# A helical minibinder against a Nif11 domain-containing protein

The binder covered a mostly helical surface of its target, a Nif11 domain-containing protein. A phenylalanine lay at the centre of this surface, with aliphatic side chains, tyrosines and arginines around it.

Target sequence: MANQLGQFIRKSKSDASLKAQLKSNCADVVAIAKAHGFVITEEDLNDFEESSKAFIDRTIKSIGMGDPEETMKRYQVYNLVLSAWIRQKTKPIQL

Starting binder, 64 residues in three helices: MSERERIIDRTYAAMPEVYRAAKRNGDSARTIMIKLSEFAIREFERNGLEKDAENVRLPLEAIR

Predicted structure:
């Protein structure tokens, strides 16, 4: 399970088609992953988001510097899967 | 306090020294985050906390 998400993340860094799909405003991350041969769940994606935030927050507090929100936003620039998932969950319902 | 929580607390308590060493080395902010992540993974794995290490490894994969 975690291996498939990690492999999906790795592919998203080098595959132009996958990058384009994940950058779409209407991206459905689970469906995109399935189309590329990866079985990941909404629970996997929620756990990934939560652990990323917790690690960043705890690390910045421990070293005594940095802005957790800015750091998380920079993190999303590097992680198309995470940014697509957050956008998918927080996108308001269109007309 | 559980043994897991004690290990995690000590790992994060050591992060300022790892951070200061990376800064002295002139490492970029990205490289510093990579080194802090790798440090946490090594400590968690050394102490048998495989899930905690994996929870750091996934975010690290994205920034490498």
């Amino acid at each position: 399970m975690a291996n498939q998400l990690g492999q999906f993340i790795r592919k998203s860094k080098s595959d132009a088609s996958l990058k384009a799909q994940l950058k779409s405003n209407c991206a459905d991350v689970v469906a995109i992953a399935k189309a590329h041969g990866f079985v990941i769940t909404e629970e996997d994606l929620n756990d990934f988001e939560e652990s990323s935030k917790a690690f960043i927050d705890r690390t910045i507090k421990s070293i005594g510097m940095g802005d957790p929100e800015e750091t998380m936003k920079r993190y999303q620039v590097y992680n198309l899967v995470l940014s697509a998932w957050i956008r998918q969950k927080t996108k308001p319902i269109q007309l | 306090m559980s043994e897991r929580e004690r290990i995690i607390d000590r790992t994060y308590a050591a992060m300022p020294e790892v951070y200061r060493a990376a800064k002295r080395n002139g490492d970029s902010a990205r490289t510093i985050m990579i080194k802090l992540s790798e440090f946490a993974i090594r400590e968690f794995e050394r102490n048998g906390l495989e899930k905690d290490a994996e929870n750091v490894r996934l975010p690290l994969e994205a920034i490498r």

All structures and binding effects described here were inferred by computation, not observed. Each variant was made from, and compared with, the best design up to that point, called the parent.

## Tyrosine 12 to asparagine

Binder Tyr12, in helix 1, lay against target Phe55, Arg58, Thr59 and Ser62. As a result of its substitution by asparagine, predicted affinity decreased. The variant could not be placed reliably on the target and was dropped. A short amide probably could not cover the surface that the ring had spanned.

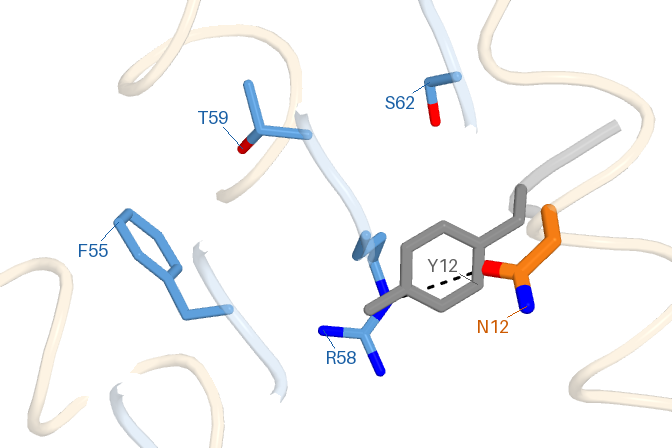
Tyrosine 12 to asparagine, with the old side chain in gray, the new one in orange, and target Phe55, Arg58, Thr59 and Ser62 in blue. Each close-up shows one of several predicted models, with close polar atoms joined by dashes; the text follows the consensus of the predictions, so the two can differ.

## Tyrosine 19 to methionine

Further along helix 1, binder Tyr19 rested on target Ile63 and the loop residue Met65. Following substitution by methionine, the target was predicted to be bound far worse than by the parent, which was retained. No dependable binding geometry emerged. Methionine is hydrophobic but flexible, and may have been a poor replacement for a flat, rigid ring.

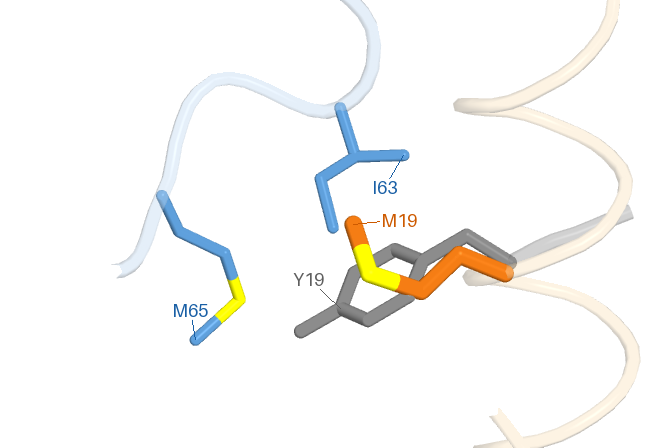
Tyrosine 19 to methionine, overlaid on the parent's pose beside target Ile63 and Met65.

## Methionine 15 to isoleucine

This variant put isoleucine in place of binder Met15, which touched target Phe55 and Thr59 from helix 1; computed affinity fell sharply relative to the parent. Its placement was uncertain, and it was discarded. Isoleucine branches close to the backbone, so it probably lacked methionine's reach and ability to bend into the available space.

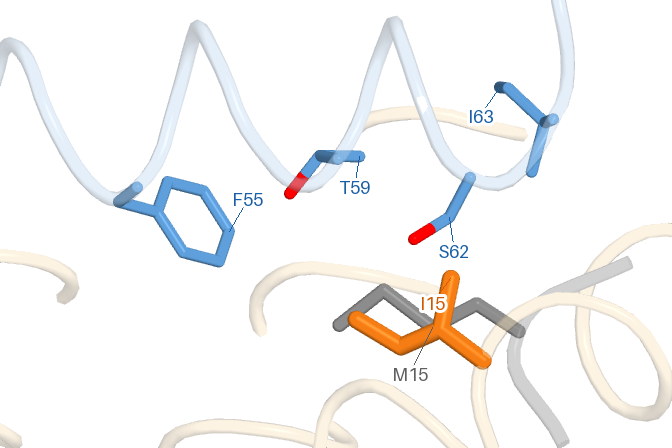
Methionine 15 to isoleucine, with target Phe55, Thr59, Ser62 and Ile63.

## Leucine 60 to valine

Binder Leu60, in helix 3, only grazed target Tyr75. With valine there, predicted affinity was neither raised nor lowered. Valine made the same marginal contact, suggesting that this position contributed little to the interface. The parent kept its leucine.

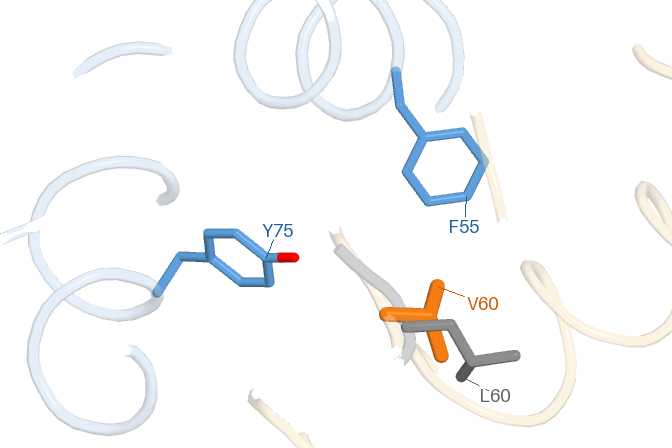
Leucine 60 to valine, near target Phe55 and Tyr75.

## Methionine 33 to valine and leucine 36 to phenylalanine

In binder helix 2, Met33 brushed target Phe55 and Thr59, while Leu36 sat against Thr59 and Ile63. For valine and phenylalanine at these respective positions, the computed binding verdict was strongly unfavorable. No convincing complex formed, and neither substitution was kept. The ring may have crowded the interface, or valine may have weakened the helix, but their effects could not be separated.

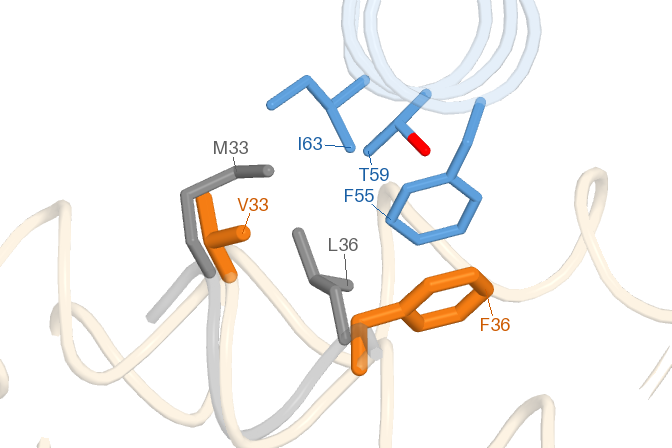
Leucine 36 to phenylalanine and methionine 33 to valine, overlaid on the parent's pose with target Phe55, Thr59 and Ile63.

## Tyrosine 12 to phenylalanine and asparagine 55 to lysine

Binder Tyr12 covered target Phe55, Arg58, Thr59 and Ser62, and binder Asn55, in helix 3, met target Ser51. Predicted binding after their substitution by phenylalanine and lysine: improved. Both new residues kept the same partners, so the contacts did not explain the gain. Removing a partly buried hydroxyl could have helped, as could lysine's greater preference for helices. This variant became the parent.

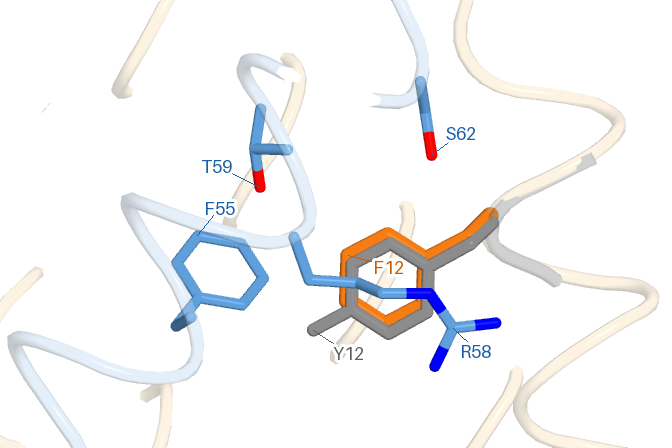
Tyrosine 12 to phenylalanine, with target Phe55, Arg58, Thr59 and Ser62.

## Aspartate 9 to histidine

Binder Asp9, in helix 1, formed a salt bridge with target Arg58. As a result of the change to histidine, expected affinity decreased greatly. The variant had no well-defined position on the target and was set aside. The bulkier imidazole was possibly unable to meet the arginine as a compact, oxygen-bearing side chain could.

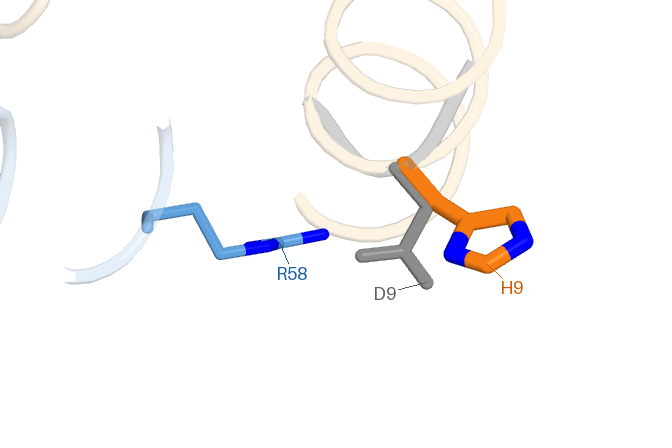
Aspartate 9 to histidine, overlaid on the parent's pose beside target Arg58.

## Alanine 40 to isoleucine

Binder Ala40, in helix 2, sat against target Phe55. Following its enlargement to isoleucine, the target was predicted to be bound much more weakly than by the parent. Ile40 still touched Phe55, but binder Met15 lost that ring, and binder Met33 and Leu36 lost target Thr59. The added bulk seemed to prop the surfaces apart, and alanine stayed.

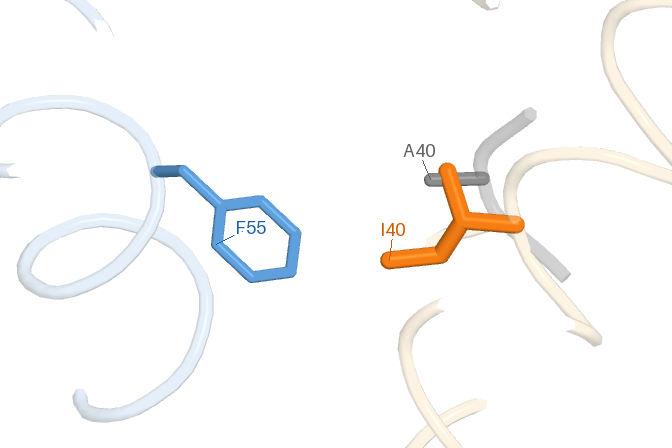
Alanine 40 to isoleucine, beside target Phe55.

## Phenylalanine 12 to leucine and glutamate 61 to glutamine

Binder Phe12 lay across target Phe55, Arg58, Thr59 and Ser62. Binder Glu61, in helix 3, leaned on target Arg10 and had a backbone hydrogen bond with Lys13. The variant carried leucine and glutamine instead; modelled affinity dropped far below the parent's. It gave no trustworthy pose and was rejected. Loss of the ring, loss of the charge beside two basic residues, or both could have been responsible.

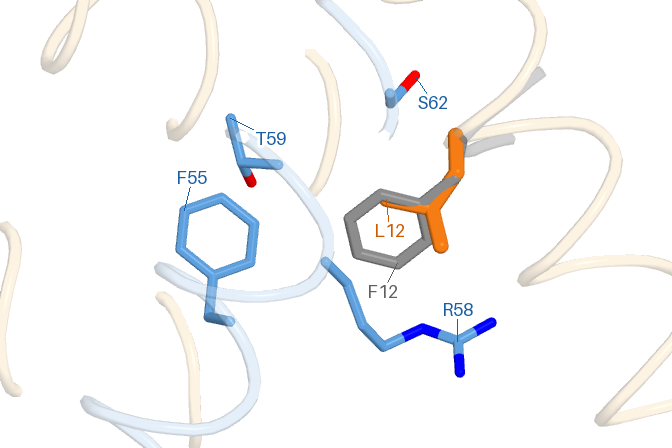
Phenylalanine 12 to leucine, with target Phe55, Arg58, Thr59 and Ser62.

## Lysine 23 to glutamate and glutamate 61 to glycine

Binder Lys23, in helix 1, scarcely reached target Met65, whereas binder Glu61 engaged target Arg10 and Lys13. With glutamate at 23 and glycine at 61, predicted affinity was greatly lowered relative to the parent. The complex was poorly defined, and the pair was discarded. Glycine removed an interface side chain and may have loosened helix 3, although the charge reversal at 23 could also have mattered.

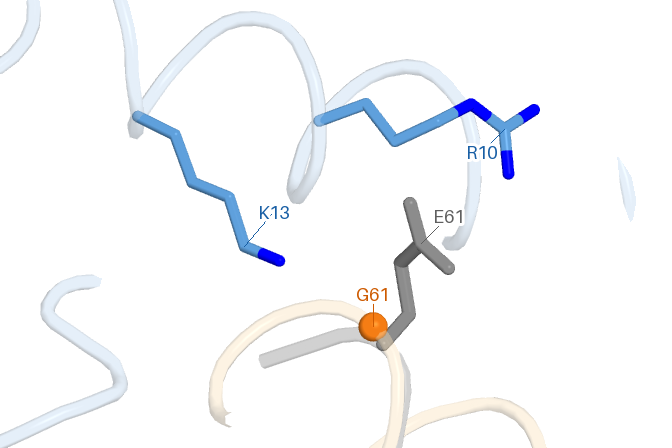
Glutamate 61 to glycine, overlaid on the parent's pose with target Arg10 and Lys13.

## Arginine 30 to leucine

Binder Arg30, in helix 2, lay against target Tyr78. For leucine here, the predicted binding verdict was strongly unfavorable, and the parent stood. No reliable arrangement on the target was found. A purely hydrocarbon side chain cannot form hydrogen bonds, and perhaps did not suit a polar part of the interface.

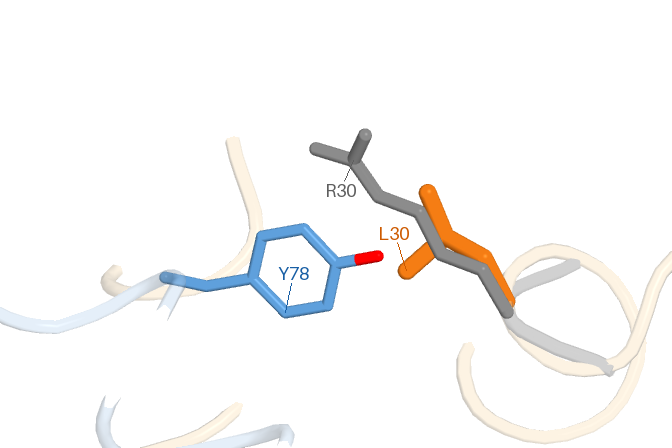
Arginine 30 to leucine, overlaid on the parent's pose beside target Tyr78.

## Phenylalanine 12 to glutamate and leucine 58 to valine

Binder Phe12 covered the patch around target Phe55, while binder Leu58, in helix 3, nestled among target Leu5, Ile9 and Phe48. Computed binding after their substitution by glutamate and valine: greatly reduced. The variant lacked a credible pose and was dropped. A charge may have been costly at the first site, and valine too short for the second, though neither was tested alone.

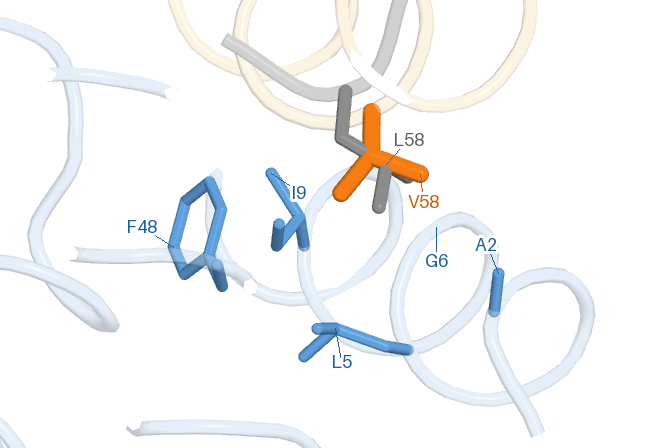
Leucine 58 to valine, with target Ala2, Leu5, Gly6, Ile9 and Phe48.

## Arginine 30 to aspartate

Binder Arg30 still rested on target Tyr78. As a result of its substitution by aspartate, predicted affinity increased. Asp30 formed a salt bridge with target Arg74 and a hydrogen bond with Tyr78, while binder Pro59 lost contact with target Ser52. Reversing the charge probably turned repulsion from Arg74 into attraction, which leucine could not have supplied. This variant became the parent, carrying Phe12, Asp30 and Lys55.

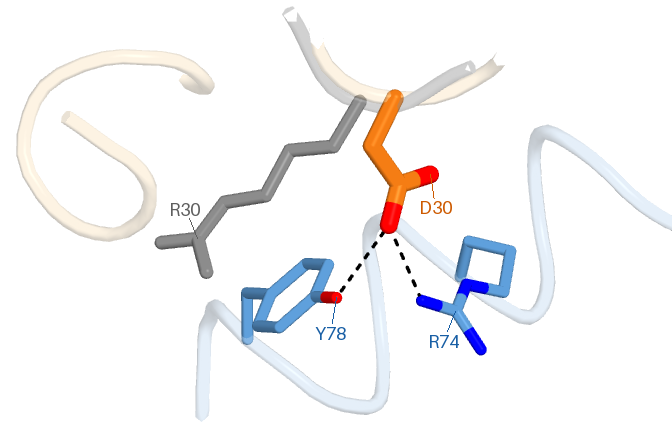
Arginine 30 to aspartate, with target Arg74 and Tyr78.

## Aspartate 9 to asparagine and tyrosine 19 to phenylalanine

Binder Asp9 paired with target Arg58, and binder Tyr19 lay on target Ile63 and Met65. Following the changes to asparagine and phenylalanine, the target was expected to be bound about as well as by the parent, which was retained. Asn9 hydrogen-bonded to Arg58, and Phe19 kept both hydrophobic partners. Taken with the methionine variant, this suggested that position 19 depended on its ring more than its hydroxyl.

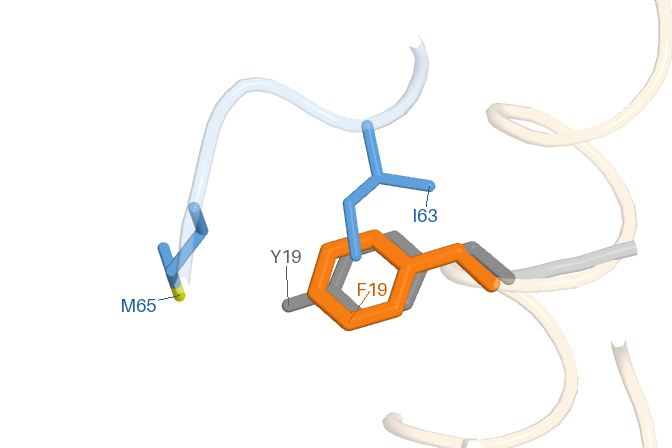
Tyrosine 19 to phenylalanine, with target Ile63 and Met65.

## Phenylalanine 12 to tyrosine and serine 37 to aspartate

Binder Phe12 now touched target Phe55, Arg58 and Thr59, and binder Ser37, in helix 2, also met Phe55. The variant restored tyrosine and introduced aspartate; predicted affinity decreased relative to the parent. Both residues kept those partners, Tyr12 added a backbone hydrogen bond with target Ser62, and binder Pro16 gained contact with that serine. A carboxylate against Phe55, or the restored hydroxyl, may have cost more than these additions returned. Neither substitution was kept.

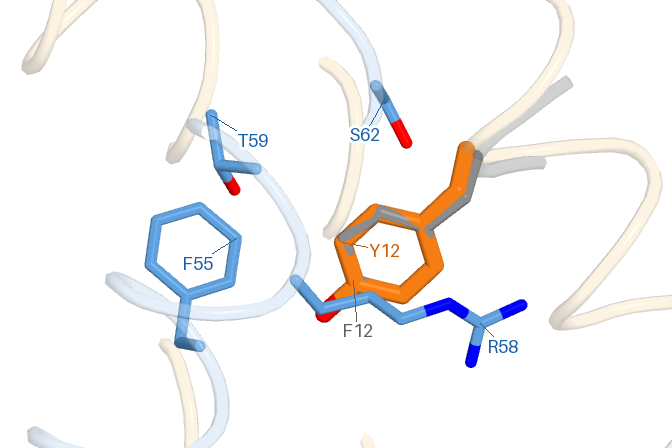
Phenylalanine 12 to tyrosine, with target Phe55, Arg58, Thr59 and Ser62.

## Isoleucine 8 to glutamine and serine 37 to tryptophan

Binder Ile8, in helix 1, just reached target Arg58, and binder Ser37 adjoined target Phe55. For glutamine and tryptophan together, the modelled binding verdict was strongly unfavorable. Gln8 remained peripheral. Trp37 reached target Phe55, Ile56 and Tyr75, but binder Pro59 lost Tyr75 and binder Glu61 lost target Ile9. The large indole plausibly displaced helix 3, although a cost from Gln8 could not be excluded. The parent was unchanged.

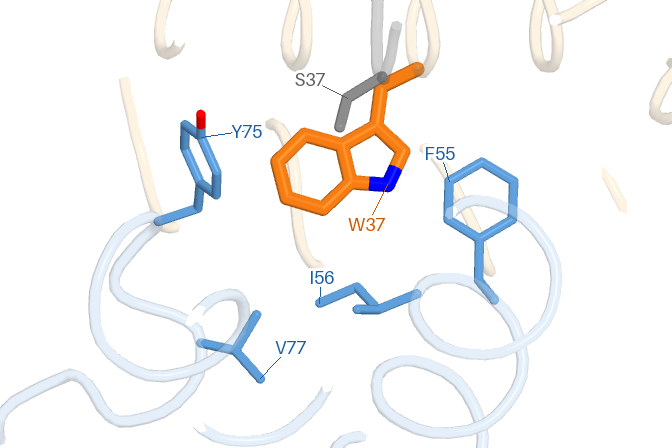
Serine 37 to tryptophan, with target Phe55, Ile56, Tyr75 and Val77.

## Aspartate 9 to asparagine

Binder Asp9, the salt-bridge partner of target Arg58, was changed to asparagine on its own. Relative to the parent, computed affinity was essentially neither raised nor lowered. Asn9 again hydrogen-bonded to Arg58, so a small acceptor appeared sufficient, and lost charge alone was unlikely to explain the histidine result. Aspartate was retained.

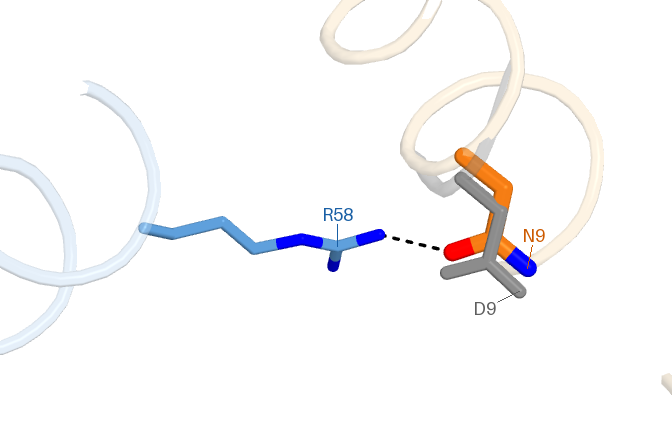
Aspartate 9 to asparagine, beside target Arg58.

## Phenylalanine 12 to alanine

Binder Phe12 spanned target Phe55, Arg58 and Thr59. Predicted binding after its truncation to alanine: greatly reduced. The variant could not be positioned with confidence and was dropped. A methyl group presumably left the patch uncovered, in keeping with the losses in every other variant lacking a ring here.

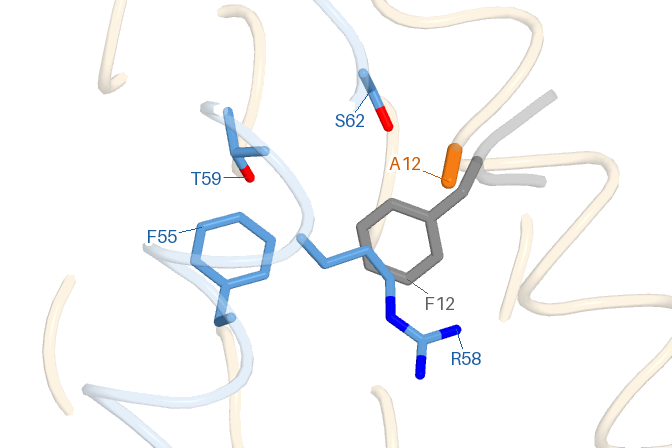
Phenylalanine 12 to alanine, with target Phe55, Arg58, Thr59 and Ser62.

## The resulting design

The best design combined tyrosine 12 to phenylalanine, arginine 30 to aspartate and asparagine 55 to lysine. It was predicted to bind far better than the starting binder, with a confidently modelled interface.

Final sequence: MSERERIIDRTFAAMPEVYRAAKRNGDSADTIMIKLSEFAIREFERNGLEKDAEKVRLPLEAIR

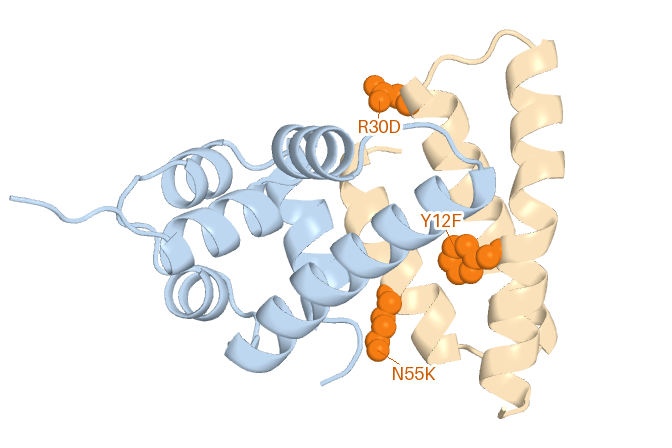
The whole final complex, with the target in pale blue, the binder in pale orange, and side chains that differ from the start as orange spheres.

## What this target wants from a binder

The predictions favored a closely fitted hydrophobic surface over target Phe55, Thr59 and Ile63. On the binder, this meant aromatic rings at 12 and 19, methionine at 15, and small residues at 40 and probably 37. Binder Leu36 and Val56 completed that surface, while Leu58 and Pro59 extended it toward target Phe48, although none of these four was varied alone.

Around this core, the predictions favored polar partners for the target's arginines: aspartate at 30 for Arg74 and nearby Tyr78, aspartate or asparagine at 9 for Arg58 and, less certainly, glutamate at 61 for Arg10. Binder Lys55 accompanied a gain but was never isolated, and position 60 accepted leucine or valine.

The predictions argued against removing either aromatic ring, and against histidine at 9, isoleucine at 15 or leucine at 30. Extra bulk beside target Phe55, and possibly charge there, was also disfavored, even when it brought new contacts.